Student: What is the target, and where is its site?

Tutor: It is a putative DNA-binding transcriptional regulator from Enterobacterales, possibly just one domain. The site is a largely helical surface mixing hydrophobic and charged side chains. Effects on binding here are a model's estimates from computed structures, not measurements.

Student: The binder is a nanobody, and both chains are numbered sequentially.

Target: MIAAWTGRDAGDTQMILHTHALLGEVLAFRLGRETILLRTGWTQFDAQKTEQIFEVITCHIDFILHGLSQRSLG

Starting nanobody: EVQLVESGGGLVQAGGSLRLSCAASGRTFYIVVMGWFRQAPGKERTFVARIMWPSGSTYYADSVKGRFTISRDNAKNTVYLQMNSLKPEDTAIYYCAAVSFDLETGISTYWGQGTQVTVSS

A model of the two together, with the target as the first chain:
Amino acid sequence: MIAAWTGRDAGDTQMILHTHALLGEVLAFRLGRETILLRTGWTQFDAQKTEQIFEVITCHIDFILHGLSQRSLG
Amino acid sequence: EVQLVESGGGLVQAGGSLRLSCAASGRTFYIVVMGWFRQAPGKERTFVARIMWPSGSTYYADSVKGRFTISRDNAKNTVYLQMNSLKPEDTAIYYCAAVSFDLETGISTYWGQGTQVTVSS
Repeated sequence: MIAAWTGRDAGDTQMILHTHALLGEVLAFRLGRETILLRTGWTQFDAQKTEQIFEVITCHIDFILHGLSQRSLG
Repeated sequence: EVQLVESGGGLVQAGGSLRLSCAASGRTFYIVVMGWFRQAPGKERTFVARIMWPSGSTYYADSVKGRFTISRDNAKNTVYLQMNSLKPEDTAIYYCAAVSFDLETGISTYWGQGTQVTVSS
């Protein structure tokens, strides 16, 4: 999945590990909602809080794609 | 669900230009990245270009750098690929792709049906 968007081989070990890490953080937000409430001090989820989570995940995807697409300093 | 519809493909002589469009519809709010891939006859689909939806940052495969430009119109949920200085090697079916994120379903990838680009010598 992520490897295709970088032009790198999906079977590369580094690409596999980055993909696994990204899927792991997505899963943590999907399943760990009680922990999120406890740590943030939020009393409930609403649209605004869901949007904040989306922004974090999107930022991480942007960083990962940018970093993995760098071949060398040019 | 996200639907992607490509347009703008066709036949063009080497050295010519084409502009591809891809309109996204449906649950487009959570699109993270859109881009283009291509599949030449008898070959695997390969990456061409991407644009990050929030930041607008772009990235290109080496084979198209300097000739192709990806851009977007957020209001229309549409991505474009301006293809200049076309070569016979650019002949392929061009596919639009998008990645979306949703807390309930996770990360999903969507593909268009493809649009044929043929570059004659």

How does V32E+S55P+L103M fare?

Tutor: Predicted affinity falls steeply, and the model finds no reliable pose. Binder Val32 originally packs against target Phe54, Thr58 and Ile61, where a charge probably fits badly. Proline also lacks the hydroxyl that binder Ser55 offers target Asp62. The lead stays.

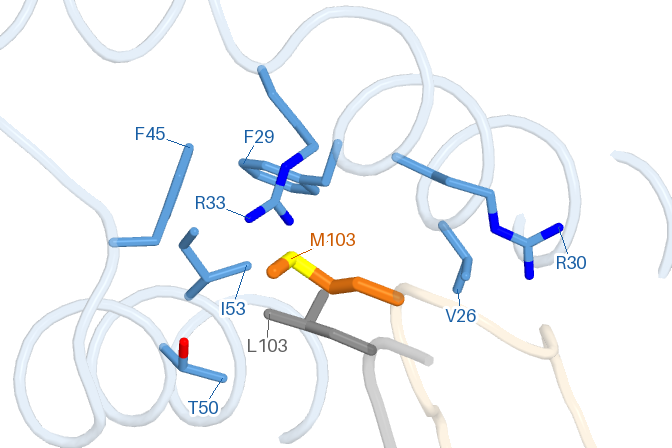
L103M near target Phe29, Arg30 and Ile53, with the old side chain gray, the new one orange and target residues blue. Each close-up shows one of several predicted models, with close polar atoms joined by dashes; the discussion ignores those that don't recur across predictions.

Student: And Y30D+M52T+S55T?

Tutor: It is far less likely to bind, by the model, again without a dependable pose. Binder Tyr30 starts against target Phe54, and binder Met52 against target Ile61 and Asp62. Shortening both may strip away packing.

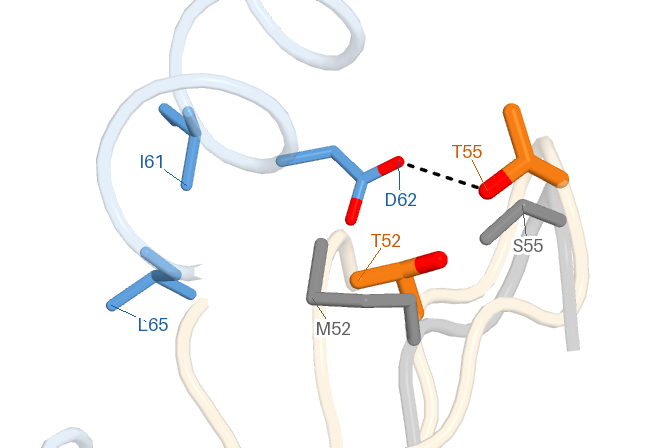
M52T and S55T beside target Ile61, Asp62 and Leu65.

Student: What about S57R+V99M+E104D?

Tutor: Predicted affinity rises, making this the current lead. In CDR2, Ser57 only grazes target Asp62, whereas arginine forms a salt bridge with it and packs against target His66. In CDR3, Met99 keeps target Trp5 and adds Ile61, while Asp104 preserves the salt bridge to target Arg33. Longer reach at 57 and 99 plausibly helps, though neither is tested alone.

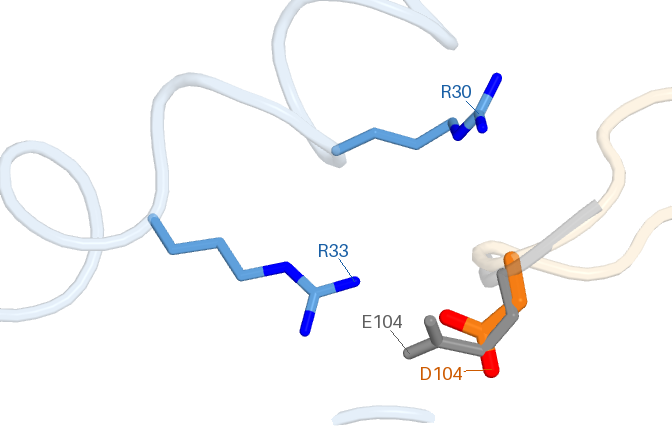
E104D beside target Arg30 and Arg33.

Student: What does P54L do?

Tutor: It raises predicted affinity and joins the current lead. The binder's proline rests on target Thr58 alone; leucine also reaches target Phe54 and Glu55. This edit earns the credit itself, probably by covering more of the helix.

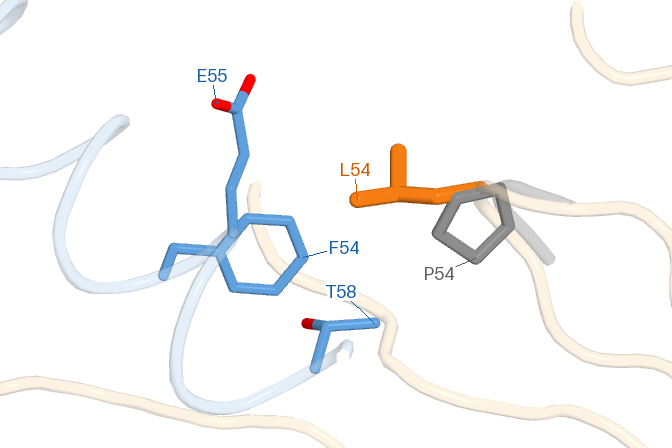
P54L beside target Phe54, Glu55 and Thr58.

Student: Next is L54F+Y59P+I107L.

Tutor: Predicted affinity falls sharply, so the lead stands. The binder's new phenylalanine keeps only target Thr58, and proline loses binder Tyr59's packing and backbone hydrogen bond at target Ser69. Binder Leu107 touches more of the target than isoleucine does, apparently without compensating.

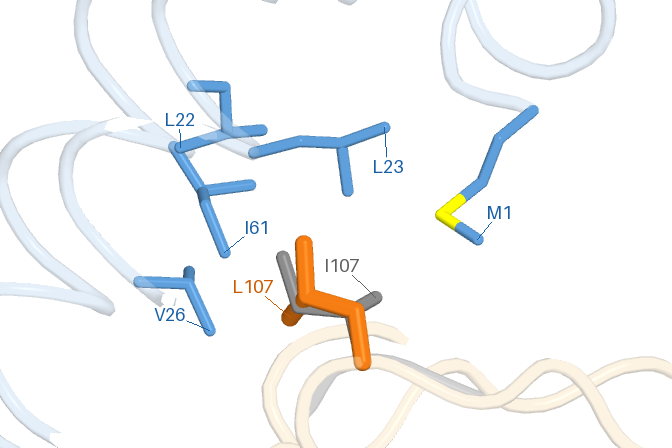
I107L among target Met1, Leu22, Val26 and Ile61.

Student: How about S55N+F101L+G106V?

Tutor: Predicted affinity holds about level, and the lead is unchanged. Binder Asn55 retains the hydrogen bond to target Asp62. Binder Leu101 gives up target Val26 and Ile53, while binder Val106 gains packing on target Leu23, Val26 and Leu27. Loss and gain may cancel.

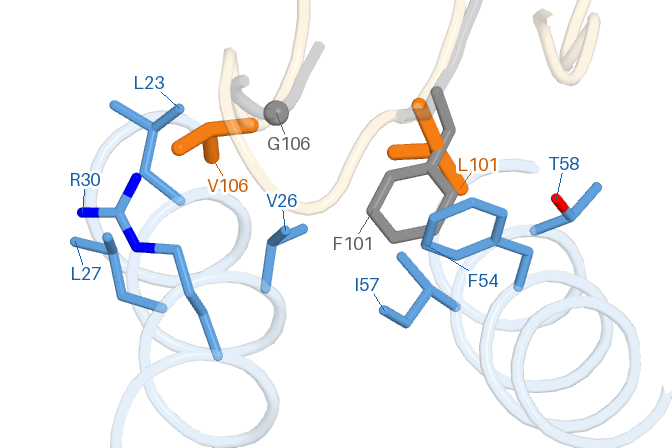
F101L and G106V near target Leu23, Val26, Phe54 and Ile57.

Student: And Y30M+R57L+L103S?

Tutor: By the model, it is much less likely to bind. Binder Leu57 cannot form the salt bridge to target Asp62, binder Ser103 loses leucine's packing on target Phe29 and Ile53, and binder Met30 only brushes target Phe54. All three loops lose contact.

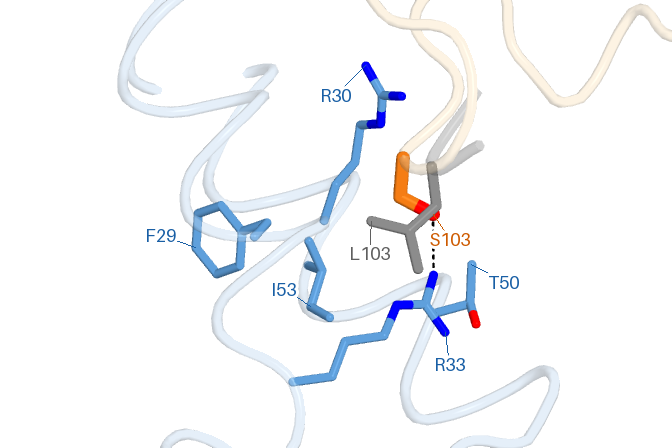
L103S near target Phe29, Arg33 and Ile53.

Student: What comes of R50Y+M52L+T109W?

Tutor: A large fall in predicted affinity, with no trustworthy pose. In the current lead, binder Arg50 hydrogen-bonds to target Ser69 and the backbone of target Trp5 and Leu65. Tyrosine is unlikely to reproduce that network, though the other edits could also be responsible.

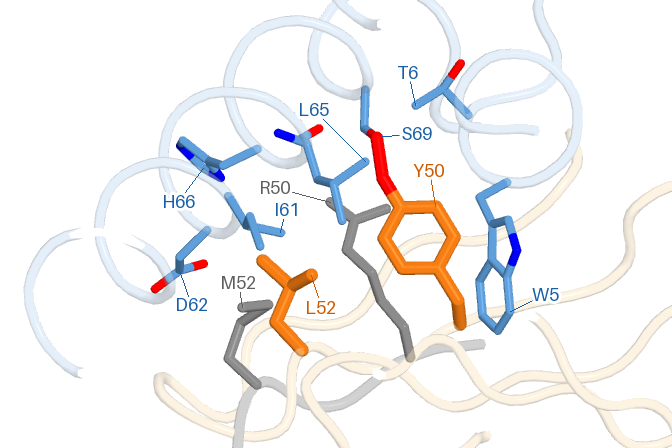
R50Y and M52L near target Trp5, Asp62, Leu65 and Ser69.

Student: What about V33F+F101W+G106S?

Tutor: Predicted affinity drops a long way. Binder Phe33 adds target Leu65 to valine's contact with Trp5, but binder Trp101 loses target Val26, and binder Ser106 finds no lasting partner. Binder Met99 also leaves target Ile61, so the larger rings may disturb neighbouring packing.

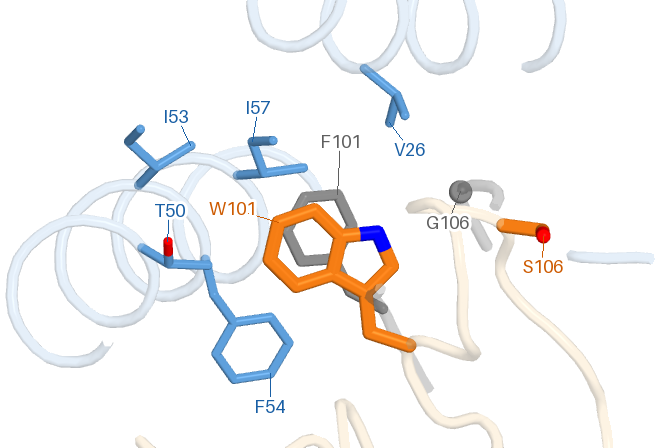
F101W and G106S near target Val26, Ile53, Phe54 and Ile57.

Student: And R50M+L103F+I107V?

Tutor: The model rates it far less likely to bind. Binder Met50 still packs against target Trp5 and Leu65 but loses arginine's hydrogen bonds, suggesting that bulk alone is insufficient. Binder Phe103 trades target Phe29 for Thr50, and the shorter binder Val107 loses its packing on target Leu22 and Val26.

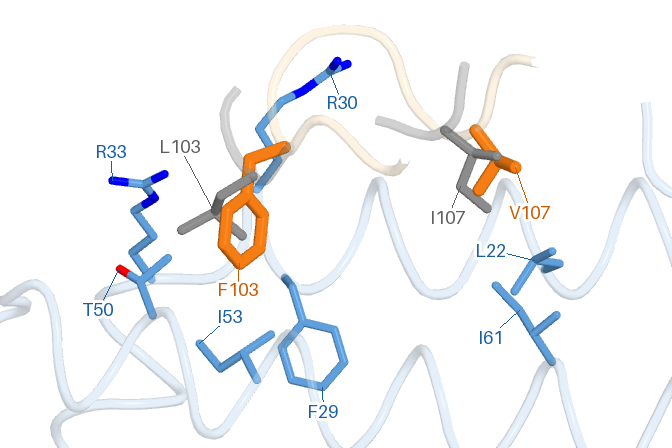
L103F and I107V near target Leu22, Phe29, Thr50 and Ile53.

Student: How does M99L+F101A+T105R compare?

Tutor: Predicted affinity falls. Binder Leu99 keeps target Trp5 but misses Ile61, and binder Arg105 has no steady partner. Alanine at 101 probably leaves a hollow where the ring meets target Val26, Ile53, Phe54 and Ile57.

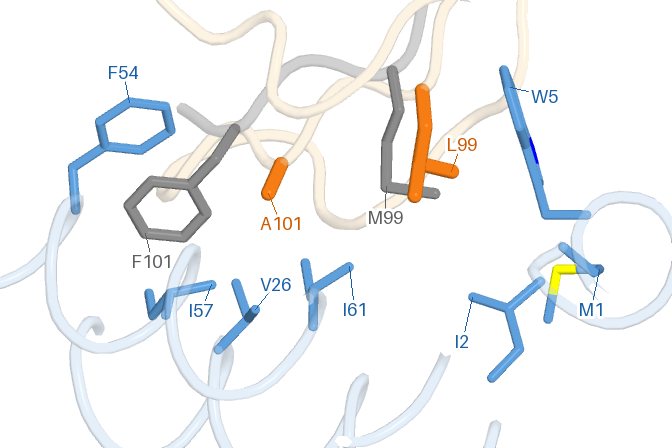
F101A and M99L near target Trp5, Phe54, Ile57 and Ile61.

Student: Now Y30L+G106V+I107M.

Tutor: Predicted affinity falls heavily. Binder Leu30 scarcely reaches target Phe54. Binder Met107 shifts from target Val26 toward Ile2 and Leu23, while binder Val106 packs against Val26. Since G106V also appears in a design with level predicted affinity, suspicion leans toward the other edits.

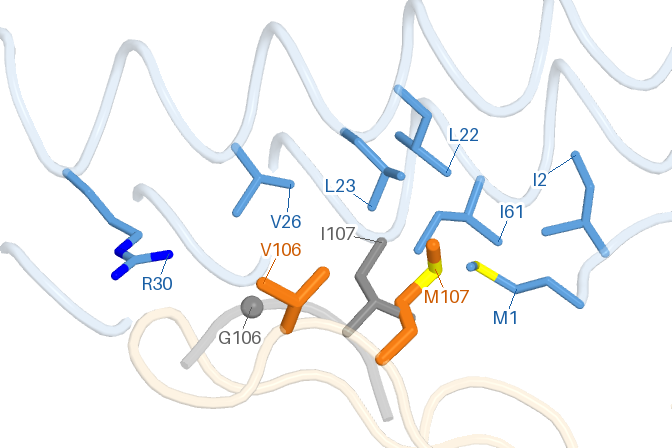
I107M and G106V near target Ile2, Leu22, Leu23 and Val26.

Student: What happens with Y30Q+S55R+F101W?

Tutor: It is less likely to bind, by the model. Binder Trp101 keeps phenylalanine's partners this time, but binder Arg55 loses the hydrogen bond to target Asp62, and binder Gln30 only skims target Phe54. Opposite charge evidently does not guarantee a salt bridge.

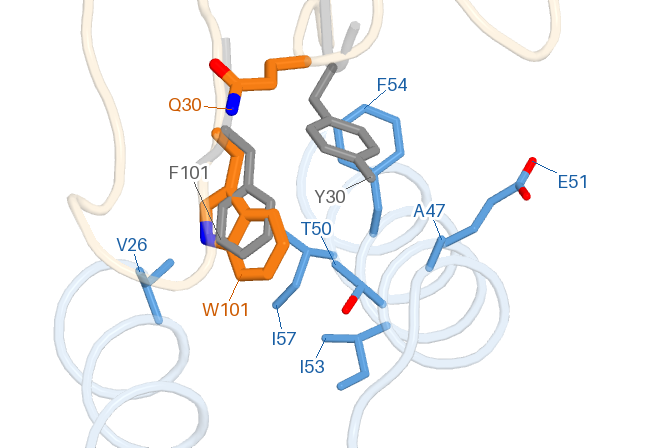
F101W and Y30Q near target Val26, Thr50, Phe54 and Ile57.

Student: And Y30G+L54K+F101A?

Tutor: Predicted affinity goes down. Binder Lys54 gains a salt bridge to target Glu55 but surrenders leucine's packing. Binder Ala101 keeps only target Phe54, which binder Gly30 hardly reaches. The new charge pair seems too little to repay those losses.

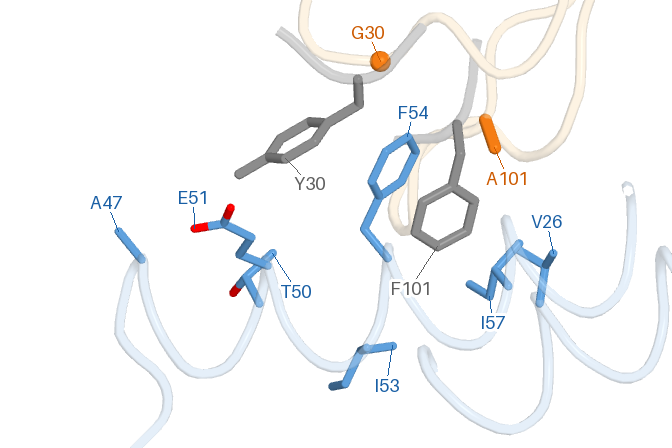
F101A and Y30G near target Thr50, Ile53, Phe54 and Ile57.

Student: What about Y30F+V32R+D104E?

Tutor: Binding becomes much less likely, by the model. Binder Phe30 keeps target Phe54 but not Thr50. Binder Arg32 hydrogen-bonds to target Thr58 but loses Ile61, and nearby binder Ser55 releases target Asp62. Binder Glu104 loses the salt bridge to target Arg33, although glutamate makes it in the starting design, so crowding at 32 may be shifting the fit.

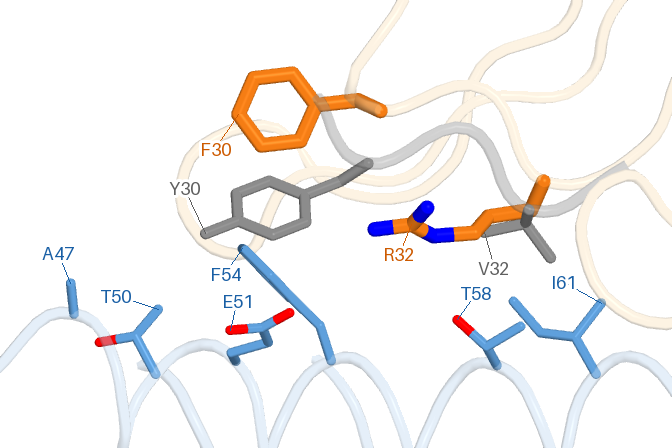
V32R and Y30F near target Phe54, Thr58 and Ile61.

Student: How does Y30S+A98F+F101Y fare?

Tutor: Predicted affinity rises, and this becomes the current lead. Binder Ser30 keeps target Phe54 but not Thr50, binder Tyr101 retains phenylalanine's partners, and binder Phe98, like alanine, only grazes target Trp5. These contacts do not explain the gain.

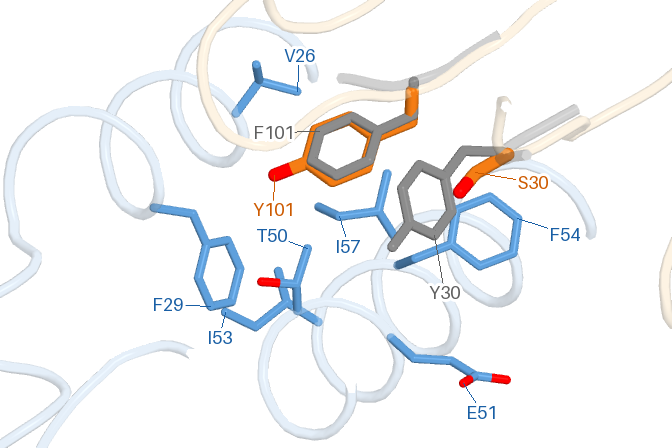
F101Y and Y30S near target Val26, Ile53, Phe54 and Ile57.

Student: And L54R+S55L+G106F?

Tutor: Predicted affinity falls from that lead. Binder Arg54 forms salt bridges with target Glu51 and Glu55 but loses Thr58, while binder Phe106 gains packing on target Val26, Leu27 and Arg30. Binder Leu55 forfeits the hydrogen bond to target Asp62, and the losses may outweigh the additions.

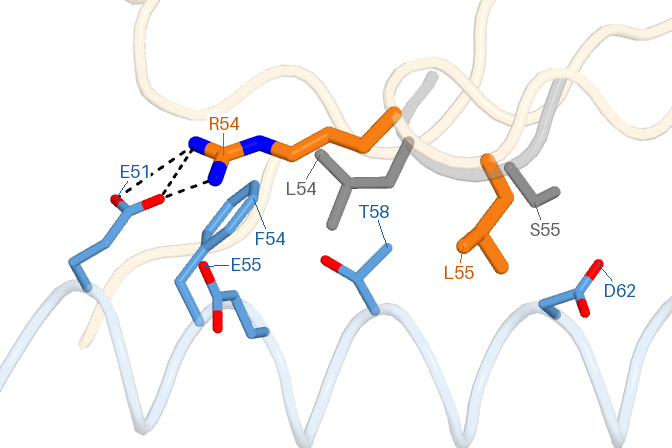
L54R and S55L near target Glu51, Glu55, Thr58 and Asp62.

Student: Which design is best overall?

Tutor: The one carrying Y30S+P54L+S57R+A98F+V99M+F101Y+E104D. Its predicted affinity is far above the starting design's, and its modelled interface is confident.

Final nanobody: EVQLVESGGGLVQAGGSLRLSCAASGRTFSIVVMGWFRQAPGKERTFVARIMWLSGRTYYADSVKGRFTISRDNAKNTVYLQMNSLKPEDTAIYYCAFMSYDLDTGISTYWGQGTQVTVSS

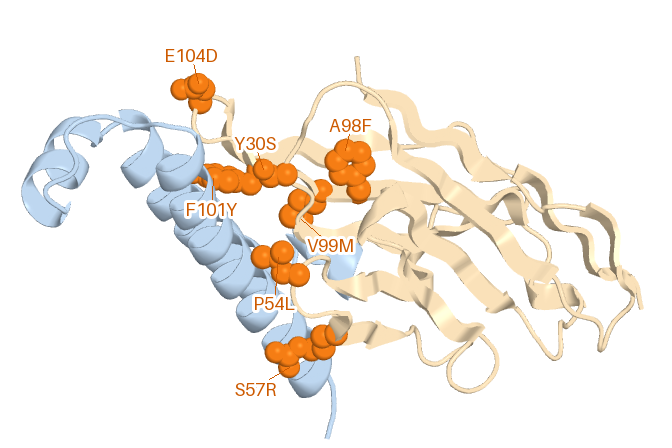
The final complex, with the target pale blue, the binder pale orange and side chains that differ from the start as orange spheres.

Student: So what does this target want from a binder?

Tutor: The predictions favor hydrophobic packing bordered by well-placed polar partners. Target Trp5 is surrounded by binder Val33, Phe37, Phe47 and Met99, with binder Arg50 hydrogen-bonding to its backbone. The target helix bearing Phe54, Thr58 and Ile61 suits binder Val32, Met52 and Leu54, plus phenylalanine or tyrosine at 101. Binder Leu103 and Ile107 cover target Phe29, Ile53, Leu22 and Val26.

Target Asp62 pairs with a small hydrogen-bond donor at binder 55, serine or asparagine, and arginine at 57. Target Arg33 pairs with an acid at binder 104.

The predictions argue against charge at binder 32, trading Leu54's packing for salt bridges, alanine or tryptophan at 101, and replacing Arg50, Leu103 or Ile107. Only P54L is tested alone, so the other preferences are inferred from combined edits and modelled contacts.